# Side-chain swaps in a nanobody against a phage tail assembly chaperone

The target is a phage tail assembly chaperone from Pseudomonadota, possibly just one domain of it. Its site is mostly helical, mixing hydrophobic and charged residues with short loops.

Target sequence: MNYKSLLKPNSAPTEIPALGQKVFVRRLSSTELDDYLKAIDRETDNDKLNVLGIELFLGALVNEDGSKPKKTDLPTVAELLAVHAPGDLKEAVMDVQRNSYGTLETARKN

Starting nanobody: DVQLQESGGGLVQAGGSLRLSCAASGSIASMFQLGWWRQAPGKEREFVARIFGGGRQYLADSVKGRFTISIDSAENTLALQMNRLKPEDTAVYYCFAFDFRYYWGQGTQVTVSS

A model of the two together, with the target as the first chain:
């Protein structure tokens, strides 16, 4: 049995509404979570925290077939900040977090 | 915005226990993570414990085996059970929530005497 097959992640994307349209997202890995947690633990500047959150959101986007989008098909953080209200960006980031890691709602029921 | 209020601090002798609670004005179950930091006089803030989606928990090495973090959904509170307290646990304890940014309580003093 070659258990290296376990390194193949769940490739089925989830369709969620974000920023006024439907997008496809993947579940982020445990390493991606740990890196994000380390970055936010040392940061108190809300502008920098916003950037980290939007980067997490962008990193979760996939094409409908689960493939990685071309870099030229993705907006930059600056472009998103220029167009969208902070509350809308917050909701998009939180939706990726919920899709990847579950909610505290789920944890309390268990 | 969420407002957080800690309670349960106080003076306790070494080896004793305290249970801290953190009450929230909004649903804590909707947050990405909840947790506790502490700050002793003249020191930088120190991470204590966190819980986030899927029930995954992290505790600082200095408190593992002694402290337990939990959520009470019915009371909409976060709790920190602190057992076998040591003088070095003396600090102001802050609860926090995080969704896209940090929300902090005002802190509760824990003093552990020899």
């Amino acid at each position: 049995m070659n258990y290296k097959s376990l390194l193949k992640p769940n490739s089925a994307p989830t369709e969620i509404p974000a920023l006024g349209q439907k997008v496809f997202v993947r579940r982020l890995s445990s390493t991606e979570l740990d890196d994000y947690l380390k970055a936010i633990d040392r940061e108190t500047d809300n502008d920098k925290l916003n950037v980290l959150g939007i980067e997490l959101f962008l990193g979760a986007l996939v094409n409908e077939d689960g493939s990685k989008p071309k870099k030229t098909d993705l907006p930059t953080v600056a472009e998103l900040l220029a167009v969208h209200a902070p509350g809308d960006l917050k909701e998009a980031v939180m939706d990726v977090q919920r899709n990847s890691y579950g909610t505290l709602e789920t944890a309390r029921k268990n | 915005d969420v407002q957080l209020q800690e309670s349960g601090g106080g003076l306790v002798q070494a080896g004793g226990s305290l249970r801290l609670s953190c009450a929230a004005s909004g649903s804590i179950a909707s947050m990405f993570q909840l947790g506790w930091w502490r700050q002793a006089p003249g020191k930088e803030r120190e991470f204590v414990a966190r819980i986030f989606g899927g029930g995954r928990q992290y505790l600082a090495d200095s408190v593992k085996g002694r402290f337990t973090i939990s959520i009470d959904s019915a009371e909409n509170t976060l709790a920190l059970q602190m057992n076998r307290l040591k003088p070095e646990d003396t600090a102001v304890y802050y609860c926090f929530a995080f969704d896209f940014r940090y929300y902090w309580g005002q802190g509760t003093q824990v003093t552990v005497s020899s």

No experiment underlies these structures or binding outcomes; all are predictions. Numbering runs sequentially along each chain and follows no antibody scheme. Every swap is in the binder, and each mutant is made from and compared with the template, the best design so far.

## 1. Positions 53 and 58

Q: In CDR2, G53 grazes target Y101 through L104, while Y58 hydrogen-bonds to target D34 and rests on L37. What follows from G to P at position 53 and Y to T at position 58?

A: Predicted affinity is lower, and no reliable pose emerges. Proline may restrict the loop, or threonine may be too short to replace tyrosine's contacts.

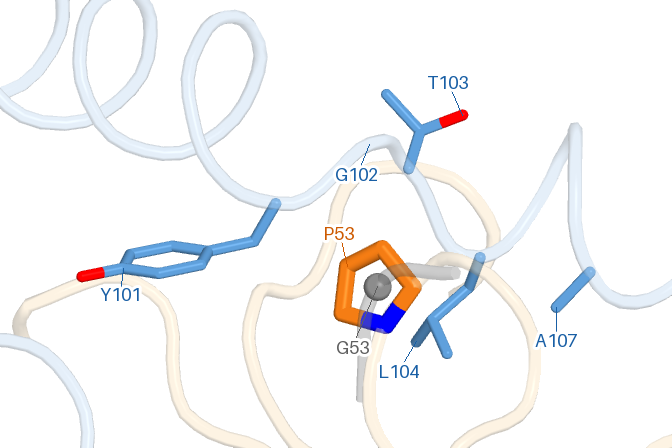
G to P at position 53, overlaid on the template's pose near target Y101 through L104, with the old residue gray, the new orange and the target blue. Only one of the repeated predictions is pictured each time, with dashes for its possible hydrogen bonds; a bond that most other predictions lack is treated as absent in the text.

## 2. Positions 52 and 100

Q: F52 in CDR2 lies against target L37, and F100 in CDR3 against target N50, K90 and V93. How do F to M at position 52 and F to V at position 100 fare?

A: This mutant is predicted to bind much more tightly and becomes the template. M52 keeps target L37 and adds Y101, while V100 keeps target K90 and V93. Binder D99 gains a backbone hydrogen bond to target Q97. Less bulk may let the loops settle, though neither swap can be credited alone.

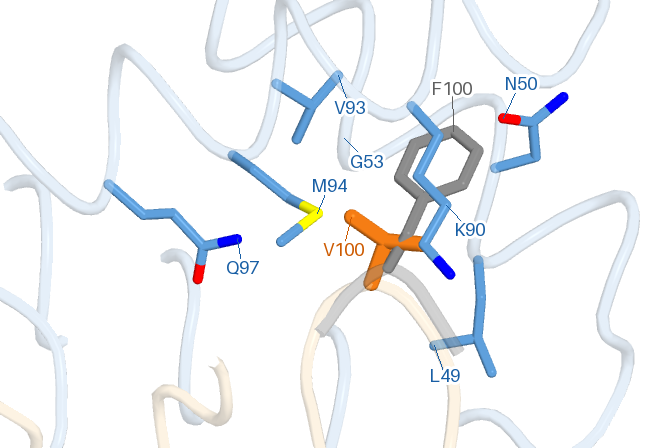
F to V at position 100, near target N50, K90 and V93.

## 3. Positions 32 and 100

Q: F32 in CDR1 nestles among target M94, Q97, R98 and Y101 through T103; V100 touches target K90 and V93. What about F to S at position 32 with V to K at position 100?

A: The pair is computed to be strongly unfavorable, with no dependable pose. Serine probably leaves a gap, and lysine may suit valine's hydrophobic contact poorly.

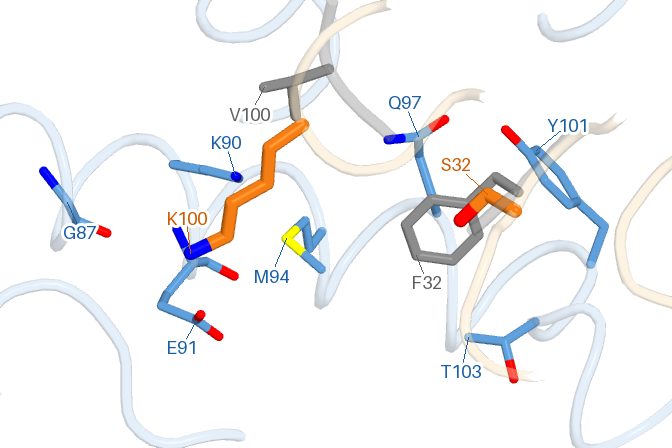
F to S at position 32 and V to K at position 100, overlaid on the template's pose near target K90, M94 and Y101.

## 4. Position 101

Q: R101 in CDR3 only brushes target N46 and L49. Does R to N at position 101 matter?

A: Predicted affinity is higher, and the swap is kept. N101 lightly touches the same residues and target N50. Binder W37, F47 and Y103 gain contacts with target T44, D41 and K90 respectively, although binder Y102 loses a hydrogen bond to D41. The shorter, neutral side chain may improve the overall seating.

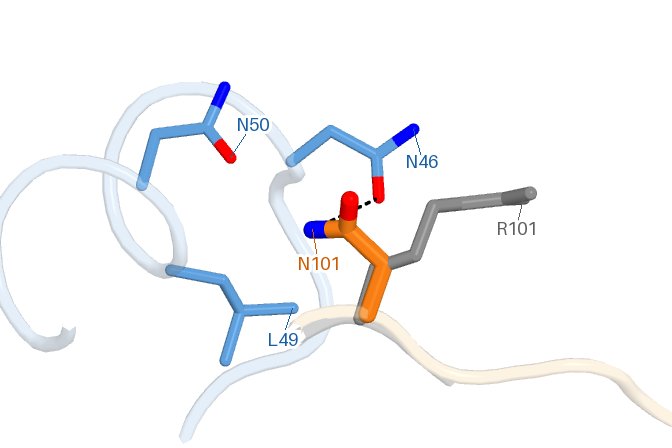
R to N at position 101, beside target N46, L49 and N50.

## 5. Positions 32 and 98

Q: Binder F32 sits between target M94 and Y101, and F98 in CDR3 covers target I40. What do F to Y at position 32 and F to R at position 98 do?

A: They are expected to hurt greatly, and the binder cannot be placed with confidence. Burying a hydroxyl or a charge on these largely nonpolar surfaces could be costly.

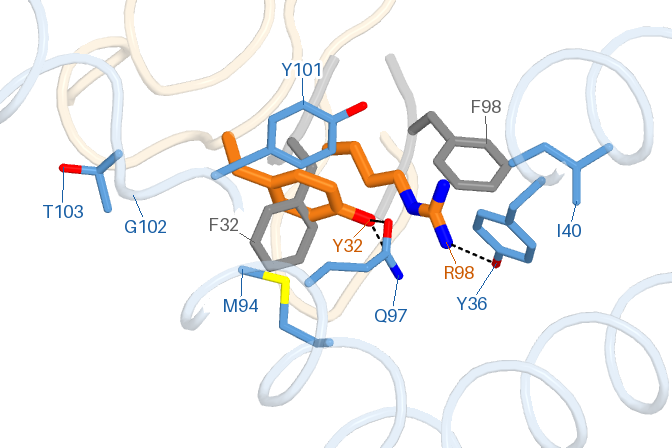
F to Y at position 32 and F to R at position 98, near target I40, M94 and Y101.

## 6. Positions 50 and 51

Q: In CDR2, R50 forms a salt bridge with target D41, and I51 skims target L104. What comes of R to W at position 50 and I to A at position 51?

A: Predicted affinity is far lower, with no trustworthy pose. Tryptophan cannot replace the salt bridge, a likely cost, and alanine may loosen the nanobody's own packing.

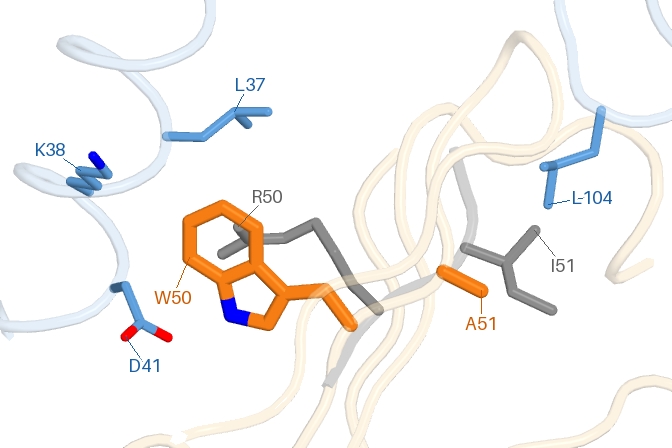
R to W at position 50 and I to A at position 51, near target D41 and L104.

## 7. Positions 30 and 32

Q: In CDR1, S30 grazes target M94 and T103, both part of the pocket holding F32. How do S to H at position 30 and F to Y at position 32 fare?

A: The mutant is predicted to bind much more weakly. H30 makes little contact. Y32 hydrogen-bonds to the backbone of target M94 but leaves Y101 and G102, and binder A29 loses its bond to target T103. The hydroxyl may pull the ring out of place.

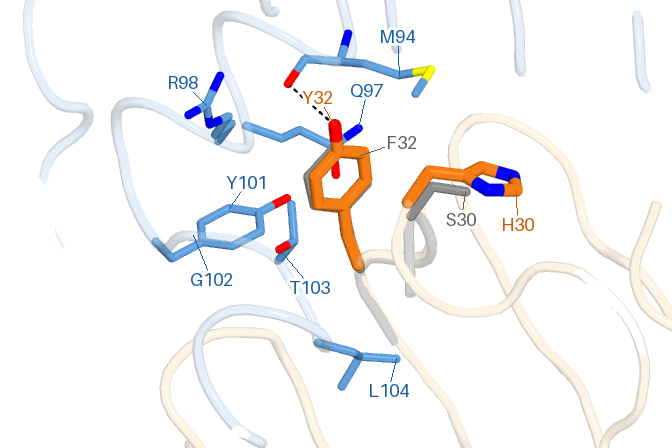
S to H at position 30 and F to Y at position 32, near target M94, Y101 and T103.

## 8. Positions 34 and 100

Q: L34 in CDR1 meets target L104, and V100 meets target K90 and V93. What happens with L to W at position 34 and V to K at position 100?

A: Together they are computed to be very unfavorable. The binder shifts, with W34 still on target L104 and K100 now touching target M94 and pairing with E91. Binder F32 loses target G102 and T103, suggesting that a new salt bridge cannot repay disturbed packing.

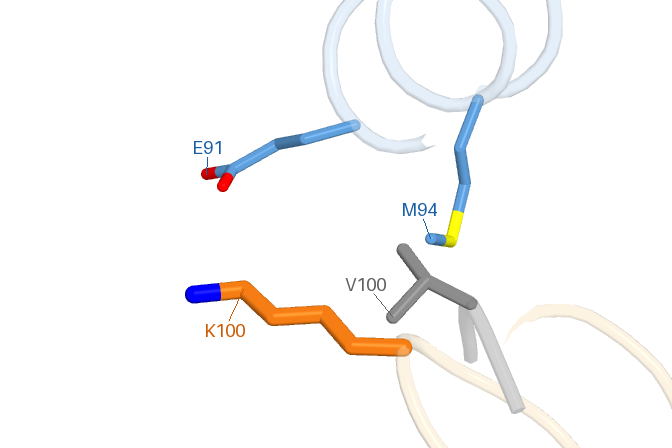
V to K at position 100 near target E91 and M94, with the template overlaid on the new pose.

## 9. Positions 29 and 100

Q: A29 in CDR1 touches target E105 and makes a backbone hydrogen bond to T103; V100 rests on target K90 and V93. What about A to S at position 29 with V to F at position 100?

A: Predicted affinity is much lower. S29 keeps target E105 but loses the T103 bond, while F100 adds target N50 and G53. Despite touching more, the ring may crowd the site, consistent with mutant 2, though serine could share the blame.

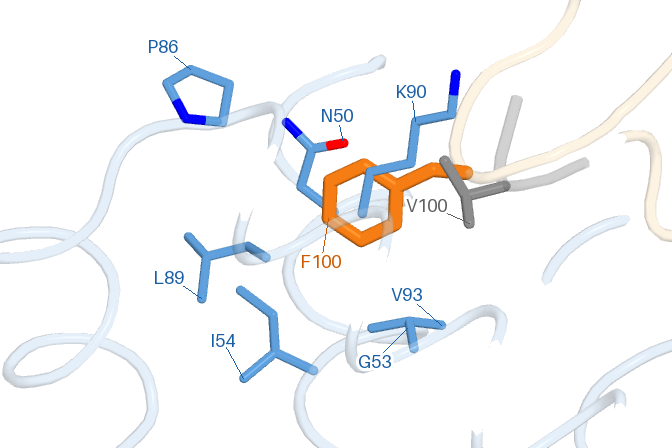
V to F at position 100, among target N50, G53, K90 and V93.

## 10. Positions 28 and 102

Q: I28 in CDR1 brushes target L104; Y102 in CDR3 hydrogen-bonds to the backbone of target I40 and leans on L49. What follows from I to L at position 28 and Y to D at position 102?

A: These swaps are expected to hurt badly. L28 stays marginal, while D102 pairs with target K90 in a shifted pose. CDR1 loses backbone bonds to target T103 and L104, perhaps because the new charge draws the binder out of register.

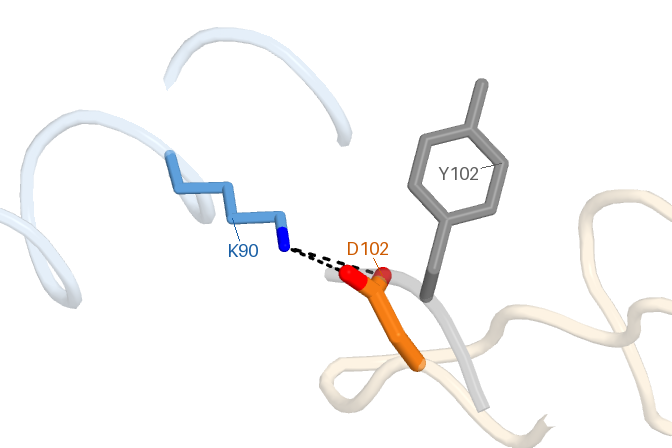
Y to D at position 102 near target K90, with the template overlaid on the new pose.

## 11. Positions 31 and 55

Q: M31 in CDR1 bonds backbone to backbone with target L104, and G55 in CDR2 skims target A107. What do M to I at position 31 and G to S at position 55 change?

A: Predicted affinity is about the same, so the template stays. I31 keeps the bond, which needs no particular side chain, and S55 finds no lasting contact.

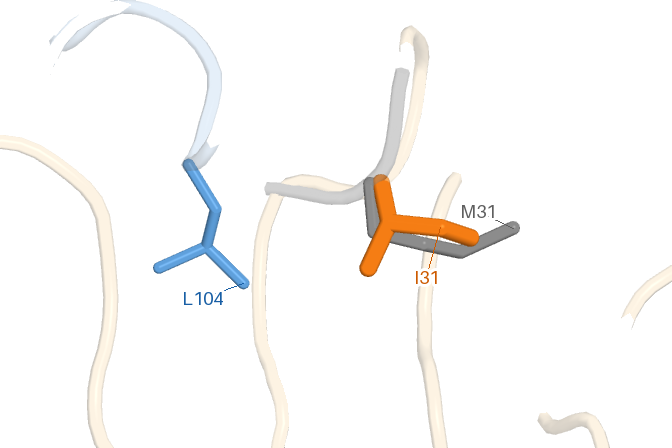
M to I at position 31, beside target L104.

## 12. Positions 34 and 58

Q: Binder L34 touches target L104, and binder Y58 lies on target L37. How do L to M at position 34 and Y to R at position 58 fare?

A: The pair is computed to be favorable and enters the template. M34 retains target L104, while R58 lies along target L37 and K38 and forms a salt bridge with D41. Binder Q33, G54 and I71 gain contacts too. Arginine plausibly suits this hydrophobic patch beside an acid, though methionine may also contribute.

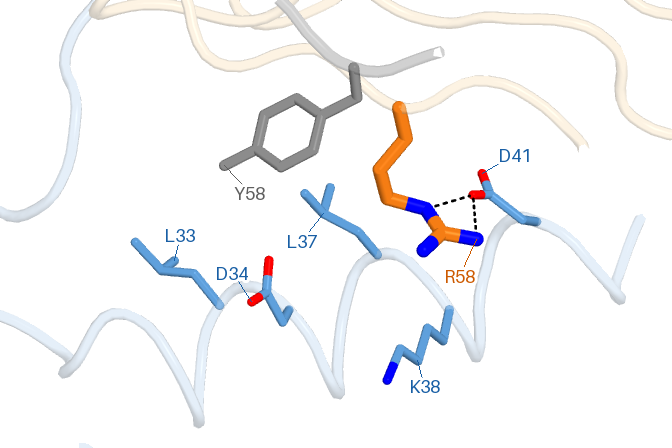
Y to R at position 58, near target L37, K38 and D41.

## 13. Positions 53 and 98

Q: Binder G53 skirts target Y101 through L104 and T106, while F98 covers target I40 and L49. What comes of G to D at position 53 and F to W at position 98?

A: Much weaker binding is predicted, without a reliable pose. Either larger side chain may lack room, but there are no contacts to settle which.

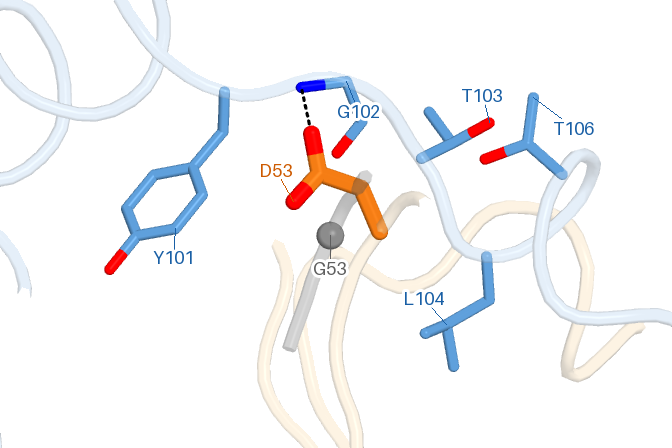
G to D at position 53, beside target Y101 through L104 and T106.

## 14. Position 29

Q: Binder A29 rests on target E105 and hydrogen-bonds through its backbone to T103 and E105. What does A to L at position 29 do?

A: Predicted affinity is essentially unchanged, and the template keeps alanine. L29 makes the same contacts, so the backbone probably does most of the work.

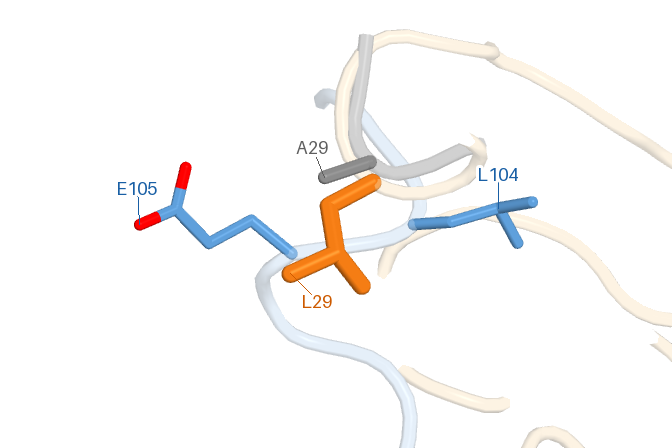
A to L at position 29, beside target L104 and E105.

## 15. Positions 32 and 53

Q: Binder F32 contacts target M94, Q97, R98 and Y101 through T103, a stretch that binder G53 grazes. What about F to L at position 32 with G to N at position 53?

A: The combination is expected to hurt severely. L32 keeps only target Q97, Y101 and T103. N53 hydrogen-bonds to the backbones of target Y101 and A107, but binder G54, D99 and N101 lose hydrogen bonds. Those losses and the thinner packing may outweigh the gains.

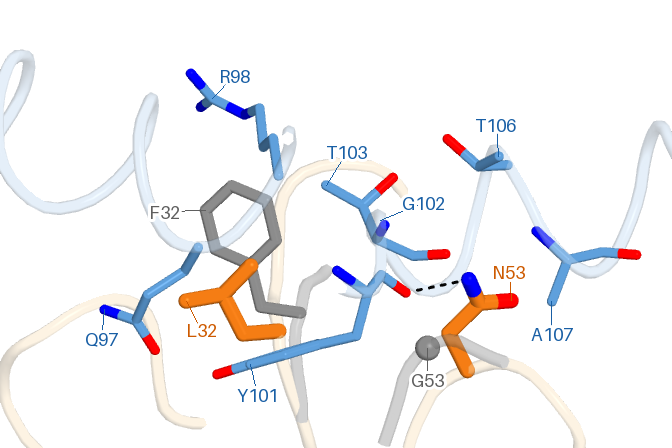
F to L at position 32 and G to N at position 53, near target Q97, Y101 and A107.

## 16. Positions 30 and 32

Q: Binder S30 brushes target T103, and F32 occupies its pocket by target M94 and Y101. What follows from S to G at position 30 and F to H at position 32?

A: Predicted affinity is lower. G30 remains peripheral, while H32 bonds to the backbone of target G102 but packs only against R98. A polar ring probably fills this pocket less well.

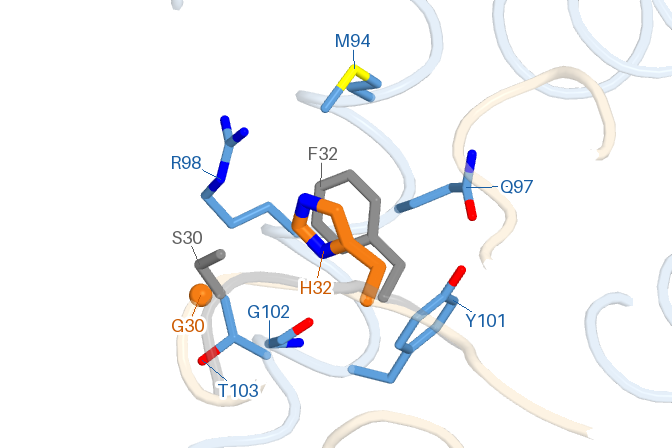
S to G at position 30 and F to H at position 32, near target R98, G102 and T103.

## 17. Positions 33 and 102

Q: Q33 in CDR1 hydrogen-bonds to target Y101; binder Y102 bonds to the backbone of target I40 and touches L49. How do Q to A at position 33 and Y to K at position 102 fare?

A: They are expected to help, and both are kept. A33 merely grazes target L104. K102 preserves tyrosine's contacts and adds backbone-mediated hydrogen bonds with target E43 and N46. Binder F32 trades target M94, R98 and T103 for L33 and Y36. Lysine's flexible reach may suit the backbone carbonyls, though alanine could aid the repacking.

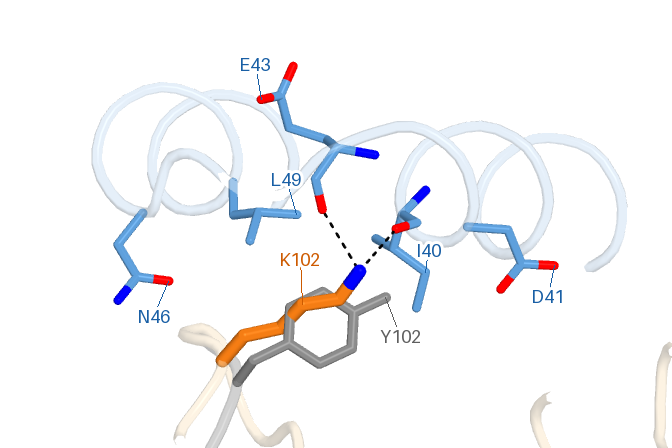
Y to K at position 102, near target I40, E43, N46 and L49.

## 18. Positions 98 and 100

Q: Binder F98 sits on target Y36, I40 and L49, and V100 on target K90 and V93. What do F to W at position 98 and V to I at position 100 do?

A: This mutant is predicted to bind far more weakly. W98 gains target L37 and Q97 but loses L49, and I100 keeps valine's contacts. Binder F32 leaves target L33 and Y36, possibly crowded out by the added bulk.

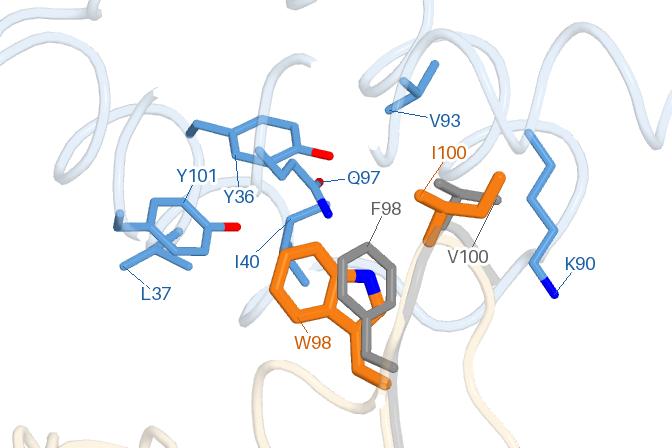
F to W at position 98 and V to I at position 100, near target Y36, I40 and V93.

## 19. Position 99

Q: D99 in CDR3 forms a salt bridge with target K90, touches M94 and makes a backbone hydrogen bond to Q97. What does D to N at position 99 do?

A: It is computed to be strongly unfavorable. N99 keeps the target M94 and Q97 contacts but loses the salt bridge. Since the shape hardly changes, the missing charge is the likely cause.

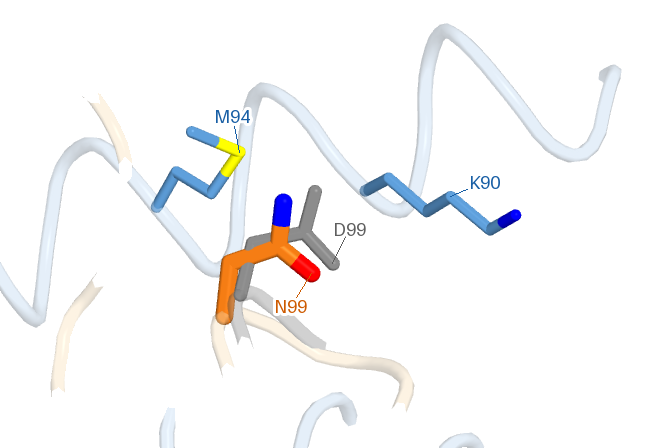
D to N at position 99, beside target K90 and M94.

## What the target wants

Mutant 17 is the best design, with predicted affinity far higher than the start's and a confidently modelled interface. It combines the swaps of mutants 2, 4, 12 and 17.

Final sequence: DVQLQESGGGLVQAGGSLRLSCAASGSIASMFAMGWWRQAPGKEREFVARIMGGGRQRLADSVKGRFTISIDSAENTLALQMNRLKPEDTAVYYCFAFDVNKYWGQGTQVTVSS

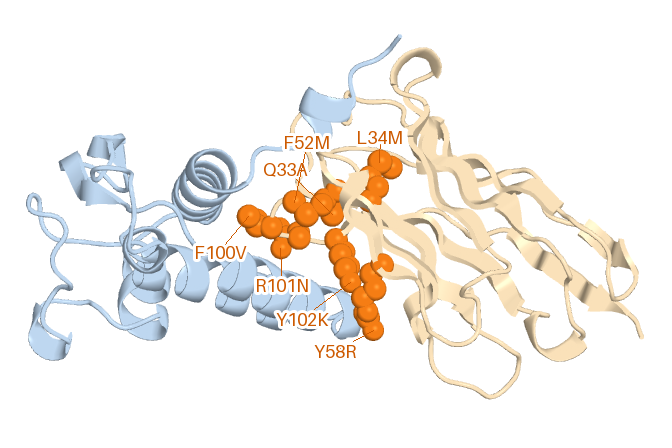
The final complex, with the target pale blue, the binder pale orange and side chains that differ from the start as orange spheres.

The predictions favor matched charges: binder D99 against target K90, and binder R50 and R58 against target D41. They favor phenylalanine at binder positions 32 and 98, compact valine at 100, flexible methionine at 34 and 52, asparagine at 101, and lysine at 102 alongside alanine at 33. Binder positions 29 and 31 hold target T103 through E105 largely by backbone bonds and tolerate the hydrophobic replacements tried. Among the preferred side chains, only those at 99 and 101 are tested alone; the rest are inferred from pairs.

The predictions disfavor neutralizing binder D99, as well as mutants that replace F32, R50, G53 or F98, enlarge V100, or put an acid at 102. A new hydrogen bond or salt bridge is not expected to help when it costs the surrounding packing and backbone bonds.